A tyrosine sits on a helix of the target, a putative acetyltransferase from Pseudoruegeria, offering both a ring to pack against and a hydroxyl for hydrogen bonding. The site around it combines helices, strands and glycine-containing loops, and the binder is an 81-residue miniprotein.

Target sequence: MTASSASSPPDGGIRPARPADAPRLQAIACRAIDHGYRRFLGNKAVDYYLESGASDREVARHIAHATVAEGEDGLLGFYVVLEDLLHLLIVDPPAQGRGVGAQLLRAAEAAIAAEGHARARLEIHAGNEAAQRFYARHGWQDAGFLADPDGLARRLRMEKHL

Starting binder: MKEYTDEEISKMTAEEAREYFKEKYKNNKFLQKLLDSEKFEEFFEDFKDEALNWDPALLIFMKKYNPEYDSYFPLFAFDIE

Predicted starting complex, target first:
């Protein structure tokens, strides 16, 4: 091993988000929703959601707690963790299928464990079967539907012992 | 109350759907106000041909008329692989 050894592969590097990342993270979230949510929400609902600005506001609300995966060609995806909750995990569609989601998930789980939590939790839309399969492959287990006193939207809770 | 599938709901008239949602979500005061408004009829007619799941459609309807509505809804949990 040489003293000038090449750094580890630079793509997928994990770092805290910076305020300057906001436009790129917002664009990633919009692309991910556009790419993956039409098949269970329908085209009209996705168009409505994106046009409303709700996605951009959600990213902005949490960017101070975001962690990004950065590759040679730019940002690839990000996660947001709040205490023991994996709140967001989003991969830019062009970067999907390359292990970026798994890398981000492992980093998020490590961050939750480092805060002293024995278990991590997340919630997904009940119709998002691709997300459910992804988390199941990574050892997350169904923990039932979230009780909602207003009854409006069904969310599947998943948990993982760390 | 009798529960209908999303496809069955999409085939209702706007008035039938309003009454169904008012009973199903009777504890959601903000949604009740929107369901009583003429904005619901426009929303329902606009969405019924493409809504695959009415619960998220109603959530989006509520967010349109109250952008500060802070119902925790993890649409962004992930989209990968």
């Amino acid at each position: 091993m040489t003293a000038s050894s090449a750094s580890s592969p630079p793509d997928g590097g994990i770092r805290p988000a910076r305020p300057a990342d906001a436009p790129r993270l917002q664009a990633i979230a919009c692309r991910a929703i556009d790419h993956g949510y039409r098949r269970f929400l329908g085209n009209k609902a996705v168009d409505y959601y994106l046009e409303s600005g709700a996605s951009d506001r959600e990213v902005a609300r949490h960017i101070a707690h975001a962690t990004v995966a950065e590759g040679e060609d730019g940002l690839l995806g990000f996660y947001v963790v709040l205490e023991d909750l994996l709140h967001l995990l989003i991969v830019d569609p062009p970067a999907q299928g390359r292990g970026v989601g798994a890398q981000l998930l492992r980093a998020a789980e490590a961050a939750i464990a480092a805060e002293g939590h024995a278990r991590a939790r997340l919630e997904i839309h009940a119709g998002n079967e691709a997300a459910q399969r992804f988390y199941a492959r990574h050892g997350w287990q169904d923990a039932g539907f979230l009780a909602d006193p207003d009854g409006l939207a069904r969310r599947l809770r998943m948990e993982k012992h760390l | 109350m009798k529960e209908y599938t999303d496809e069955e709901i999409s085939k209702m008239t706007a008035e039938e759907a309003r009454e169904y949602f008012k009973e199903k979500y009777k504890n959601n005061k903000f949604l009740q106000k929107l369901l009583d408004s003429e904005k619901f009829e426009e929303f329902f007619e606009d969405f019924k041909d493409e809504a695959l799941n009415w619960d998220p459609a109603l959530l989006i309807f509520m967010k349109k008329y109250n952008p500060e509505y802070d119902s925790y809804f993890p649409l962004f949990a992930f989209d990968i692989e």

That tyrosine is the target's Y37. All structures here are computed, and so is every verdict on whether a swap helps, harms or preserves binding; nothing is measured. Each trial makes its swaps in the binder and is compared with the reference, the best design so far. At first that is the starting binder, which the modelling cannot place on the target with confidence.

The first trial swaps L to F at position 59, in the binder's fifth helix, and E to N at position 81, its C-terminus. The pair is predicted to be tolerated, leaving the reference as it is. One side chain becomes aromatic and the other loses its charge, but the binder still has no dependable placement.

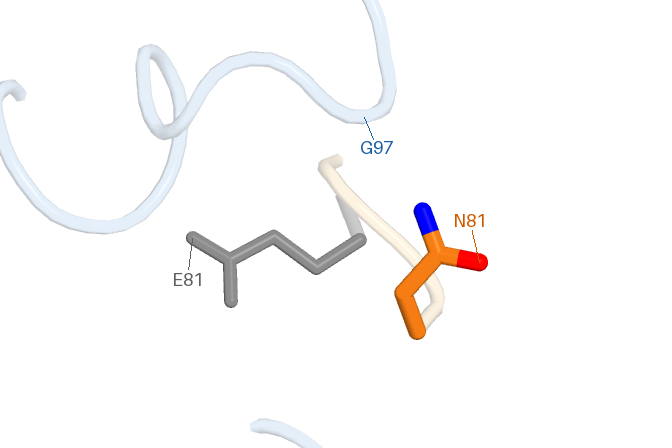
E to N at position 81 near target G97, with the old binder laid onto the new pose; close-ups show old side chains gray, new ones orange and target residues blue. Each close-up shows one of several predicted models, with close polar atoms joined by dashes; some don't hold up in repeat predictions, and the text doesn't count them.

With Y to N at loop position 25 and L to E at position 31, in the third helix, the modelled interface deteriorates. Neither version docks convincingly, so contacts offer no explanation. Replacing two largely hydrophobic residues with polar ones might weaken the binder's own packing.

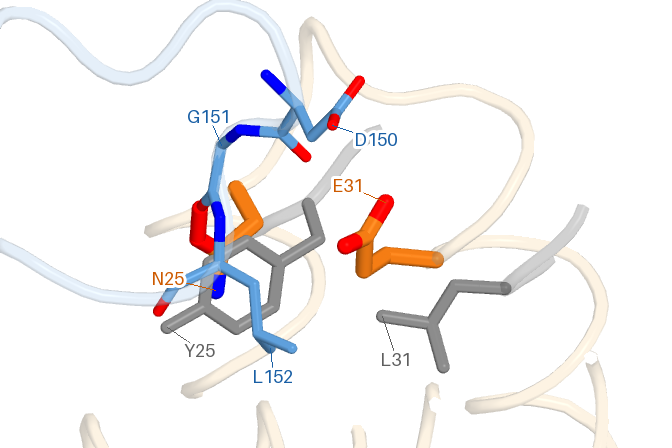
Y to N at position 25 and L to E at position 31, with target D150, G151 and L152.

Next come D to I at position 46, in the fourth helix, and P to T at position 67, in the sixth. Together they are predicted to be damaging. A charge and a rigid ring give way to branched side chains, but with the pose unresolved, the loss cannot be traced.

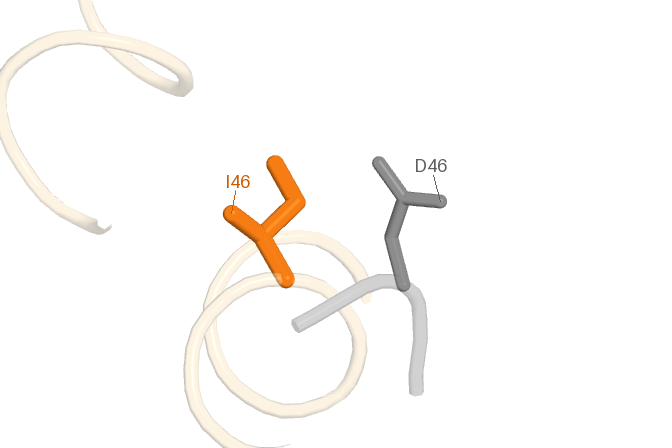
D to I at position 46, with the old binder laid onto the new pose and no target residue close enough to draw.

Swapping D to N at position 46 and E to Q at loop position 50 makes the modelled interface deteriorate. Both acids become amides of similar shape, so negative charge may matter here, although there is no trustworthy pose to check that against.

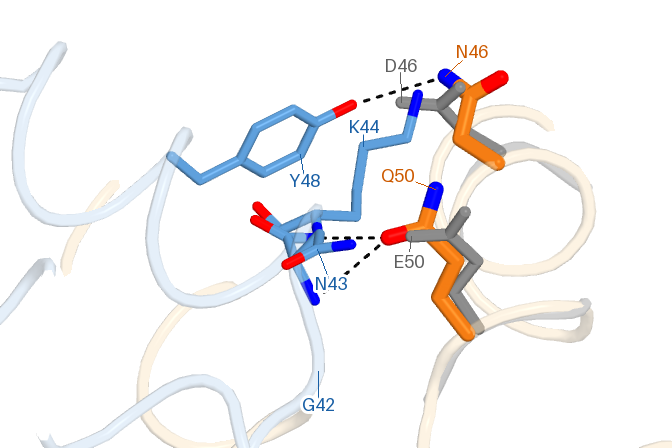
D to N at position 46 and E to Q at position 50, with target G42, N43, K44 and Y48.

F to Y at position 47, in the fourth helix, and L to I at loop position 52 are predicted to be tolerated. Contacts can now be read: binder Y47 hydrogen-bonds to the backbone of target L41 and rests against K44 and A45, while binder I52 meets target R39 and F40. A clearer pose brings no overall gain, however, and the starting binder remains the reference.

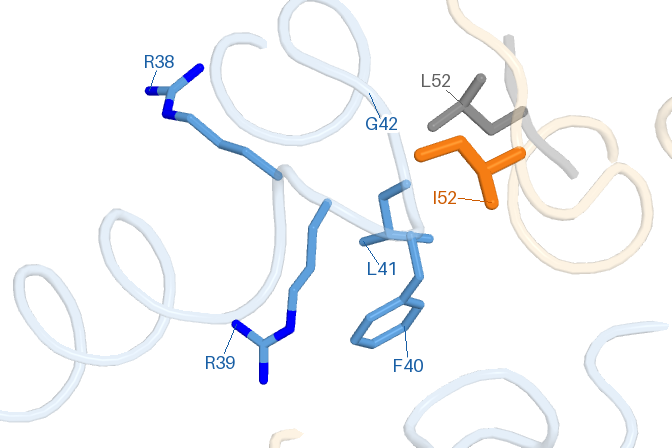
L to I at position 52, with the target stretch from R38 to G42.

The modelled interface deteriorates when Y to W at position 25 is paired with E to M at position 50. The ring grows and an acid turns hydrophobic. Both positions have featured in earlier setbacks, always alongside another swap, and the uncertain placement leaves the cause open.

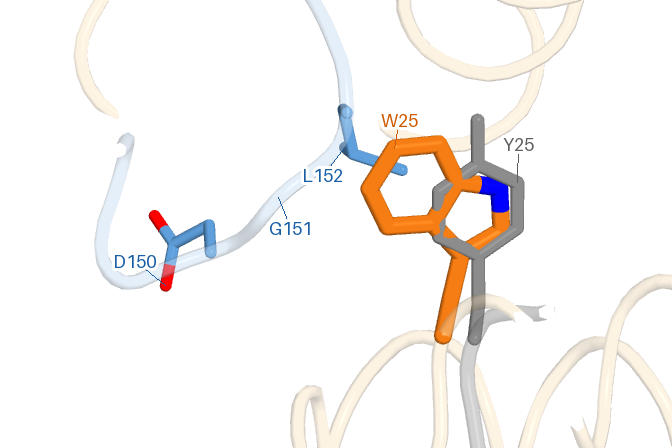
Y to W at position 25, with target D150, G151 and L152.

In the binder's C-terminal strand, F to S at position 76 and A to S at position 77 leave the modelled interface about as good as before. This variant does settle into a pose, with both serines making backbone hydrogen bonds to target Y37, and S77 another to target N128. Such bonds need no large side chain. The swaps are not kept.

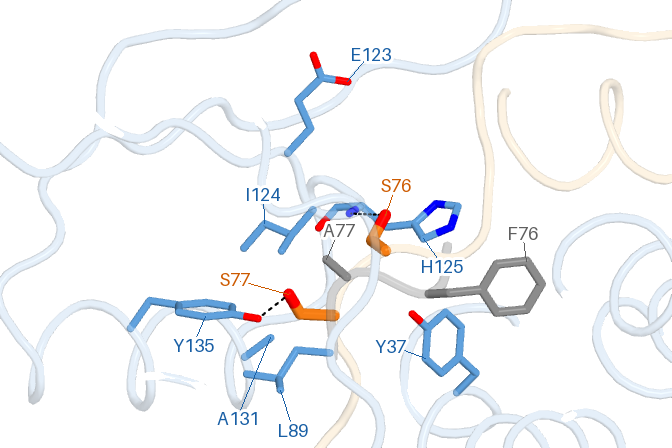
F to S at position 76 and A to S at position 77, with target residues including Y37, L89 and H125.

P to I at position 67, combined with L to I at strand position 75, is predicted to be damaging. Isoleucine branches close to the backbone and fits differently from either original residue, but no reliable pose shows whether that matters.

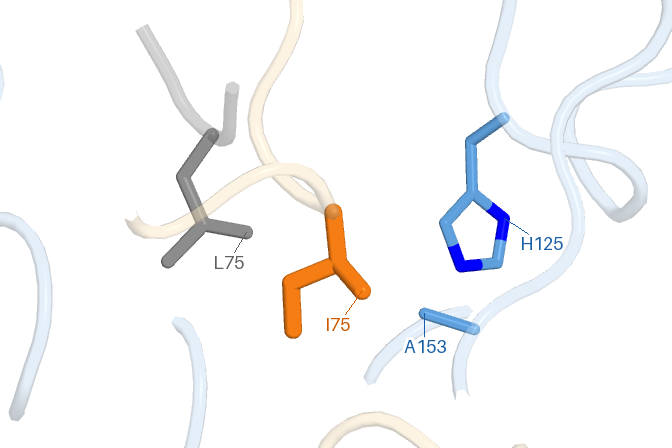
L to I at position 75 near target H125 and A153, with the old binder laid onto the new pose.

Now take N to D at loop position 53 and P to M at position 56, in the fifth helix. The modelled interface improves, and this design becomes the reference. Where there was no settled pose, binder D53 hydrogen-bonds to target H125, and binder M56 packs against both H125 and L41. A carboxylate is a good hydrogen-bond acceptor, and flexible methionine can mould itself to a ring and a leucine. The two may cooperate around the histidine, though their shares cannot be separated.

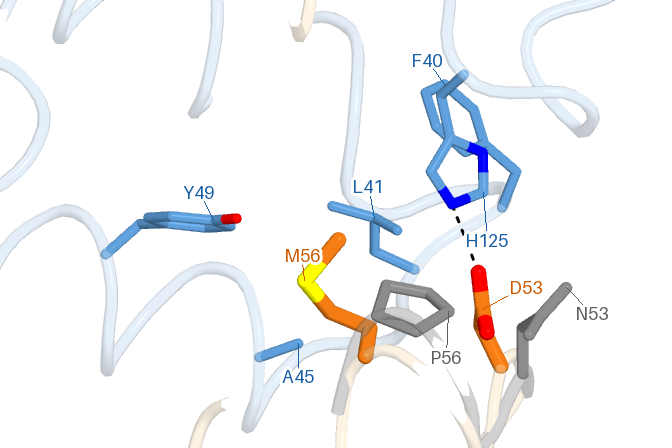
N to D at position 53 and P to M at position 56, with target F40, L41, A45, Y49 and H125.

L to W at position 59 and D to L at position 70, in the sixth helix, are predicted to be tolerated. Binder L59 only grazed target L152, whereas the tryptophan lies against target Y49, and binder F73 gains packing on target Y37 and L41. Meanwhile, position 70 loses its salt bridge to target R61 and finds no lasting replacement. Gains and losses may cancel, and the reference stands.

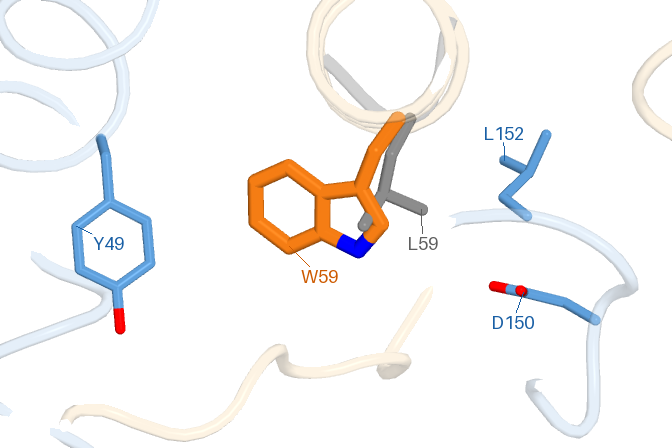
L to W at position 59, with target Y49, D150 and L152.

The modelled interface holds steady with L to Q at position 59 and L to M at position 75. The glutamine hydrogen-bonds to target D148 and D150 and packs on L152, which the leucine hardly reached. Position 75 exchanges a backbone hydrogen bond to target Y37 for packing on L88. The new polar contacts bring no net benefit, perhaps because they replace bonds to water, and neither swap is retained.

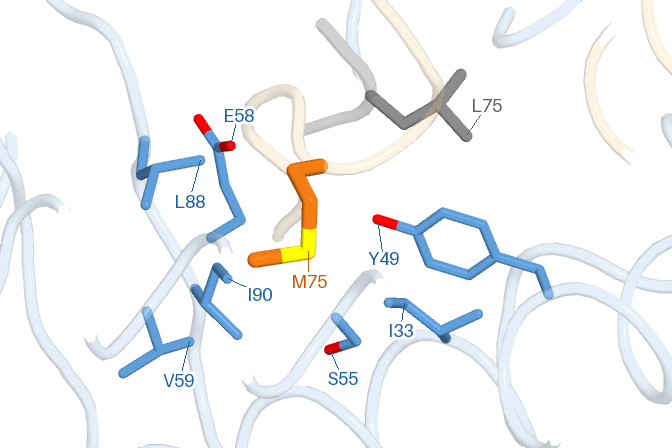
L to M at position 75, with target residues including I33, Y49, E58 and L88.

Y to F at position 25 and A to S at position 77 are predicted to be neutral, so the reference is unchanged. Either ring at position 25 lies against target G151 and L152, suggesting that the hydroxyl is dispensable. The serine brushes target Y37 and L89, little more than the alanine's light touch on L89.

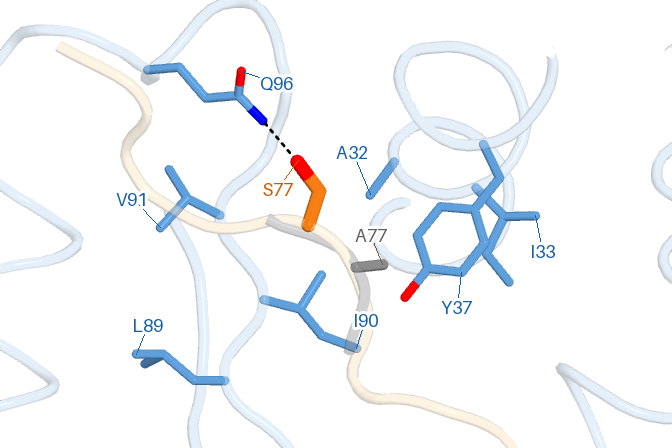
A to S at position 77, with target residues including A32, Y37, L89 and V91.

D to F at position 55, in the fifth helix, and S to Y at position 71, in the sixth, are predicted to be damaging. In the reference, binder D55 sits against target L152 and binder S71 hydrogen-bonds to target D150. With the two rings installed, the binder loses its well-defined pose altogether. One or both may be too bulky for the space beside this target loop.

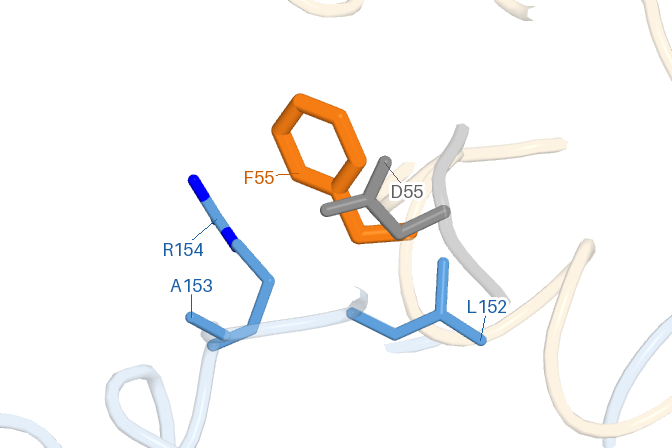
D to F at position 55, with target L152, A153 and R154.

After E to D at position 50 and I to W at position 80, in the binder's tail, the modelled interface improves. The glutamate packed only on target K44. The shorter aspartate nestles against G42, N43 and K44, hydrogen-bonding to the backbone of the latter two, as aspartates often do at the start of a helix. At position 80, glancing contacts around target Q96, G97, G101, F134 and R137 give way to firm packing on F134. Either swap could be responsible, and both enter the reference.

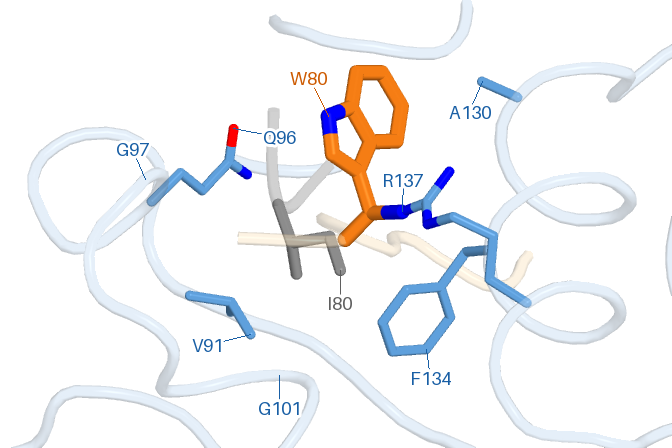
I to W at position 80, with target residues including Q96, A130, F134 and R137.

Y to D at position 69, in the sixth helix, and F to K at position 76 are predicted to be tolerated. Position 69 loses its hydrogen bond and packing with target D150, and binder Y72 lets go of target R155. The lysine keeps the phenylalanine's packing on target H87 and L88, presumably through its long hydrocarbon stem, and adds a backbone hydrogen bond to Y37. The reference stays.

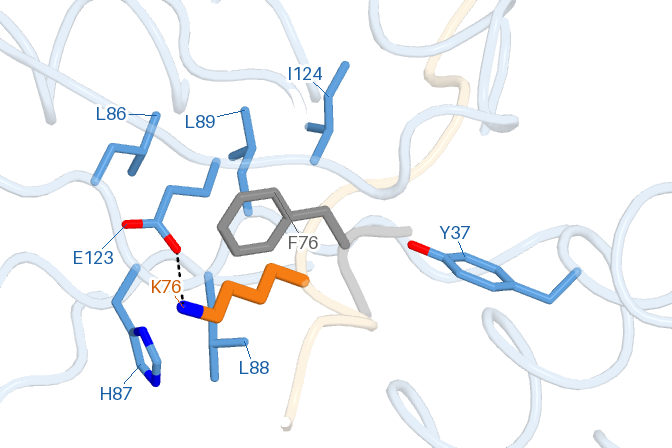
F to K at position 76, with target residues including Y37, H87 and L88.

Along the binder's strand, F to V at position 76 and F to L at position 78 barely alter how the modelled interface fares. Position 76 shifts from target H87 and L88 to I124 and Y135. Position 78 gives up target L89 and merely skims Q96, while binder L75 loses its packing on target Y37. The strand seems able to resettle with smaller hydrophobic residues, but nothing is carried forward.

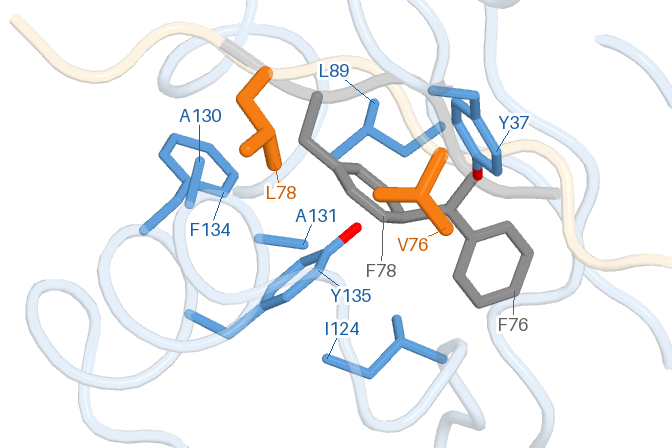
F to V at position 76 and F to L at position 78, with target residues including L89, I124, F134 and Y135.

K to I at position 63, in the fifth helix, and W to Y at position 80 are predicted to be strongly advantageous, giving a new reference. The lysine had no stable partner, whereas the isoleucine presses against target Y49, a natural match for a hydrophobic side chain. The ring at position 80 moves from target F134 to A130.

Contacts change elsewhere too. Binder P67 now meets target R57, and binder D70 packs on target A54 and forms a salt bridge with R57. Binder L59 leaves target L152, and binder Y69 leaves target D150. The large gain may therefore reflect a reseating of the binder's fifth and sixth helices, and neither swap can claim it alone.

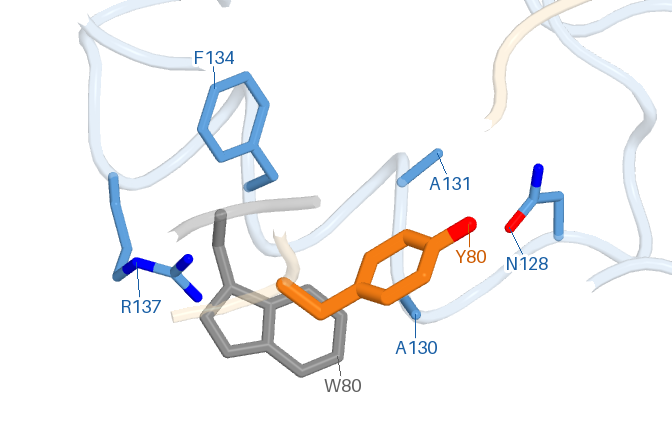
W to Y at position 80, with target N128, A130, A131, F134 and R137.

With L to G at position 52 and L to T at position 75, the modelled interface deteriorates sharply. Binder L52 packed on target F40, L41 and G42, with a hydrogen bond between its backbone and that of L41; glycine scarcely reaches L41. Binder L75 lay among target I33, Y49, E58 and L88, of which threonine keeps only L88. Binder S71 also loses its hydrogen bond to target E58. Shrinking both leucines probably leaves hydrophobic surface unfilled, though the damage cannot be divided between them.

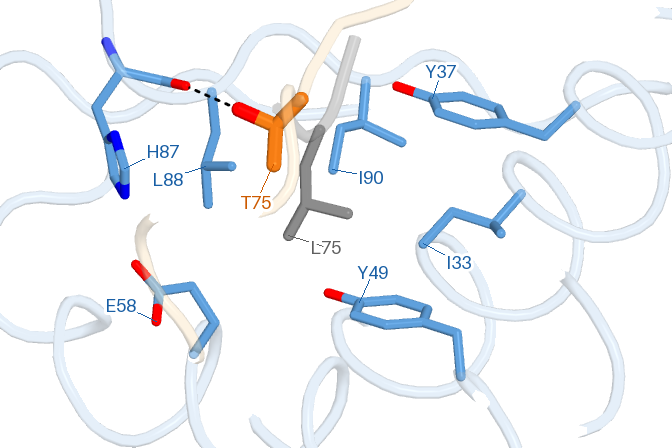
L to T at position 75, with target residues including I33, Y37, Y49, E58 and L88.

The best design overall is thus the reference carrying D50, D53, M56, I63 and Y80. Its modelled interface is confidently placed and greatly improved over the start.

Final binder: MKEYTDEEISKMTAEEAREYFKEKYKNNKFLQKLLDSEKFEEFFEDFKDDALDWDMALLIFMIKYNPEYDSYFPLFAFDYE

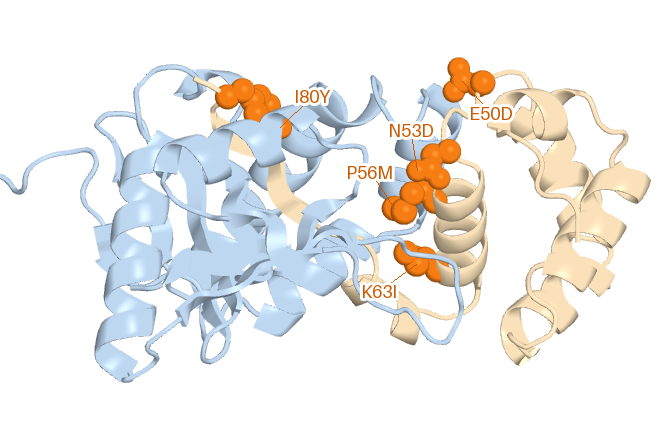
The whole final complex, with the target pale blue, the binder pale orange and side chains that differ from the start as orange spheres.

For this target, the predictions favor hydrophobic coverage of the region around its Y37, L41 and Y49, supplied by binder M56, I60, I63 and F73, with leucines at binder positions 52 and 75 on either side. They favor short acids with specific partners: binder D50 at the backbone of target N43 and K44, and binder D53 at target H125. Binder D70 pairs with target R57 and R61, although it also sits near the like-charged E58, and its removal was tolerated in an earlier design. Since swaps came in pairs, these preferences remain inferences.

The binder's strand attaches through its backbone, with F76 bonding to target Y37 and A77 to target L89 and V91, and its tail ends with an aromatic residue at position 80 beside target A130. Side chains at binder positions 59, 76 and 78 appeared adaptable when tested. What the predictions disfavor is shrinking the leucines at 52 and 75 together, or placing bulky rings at both 55 and 71, where the final binder keeps a compact aspartate and serine.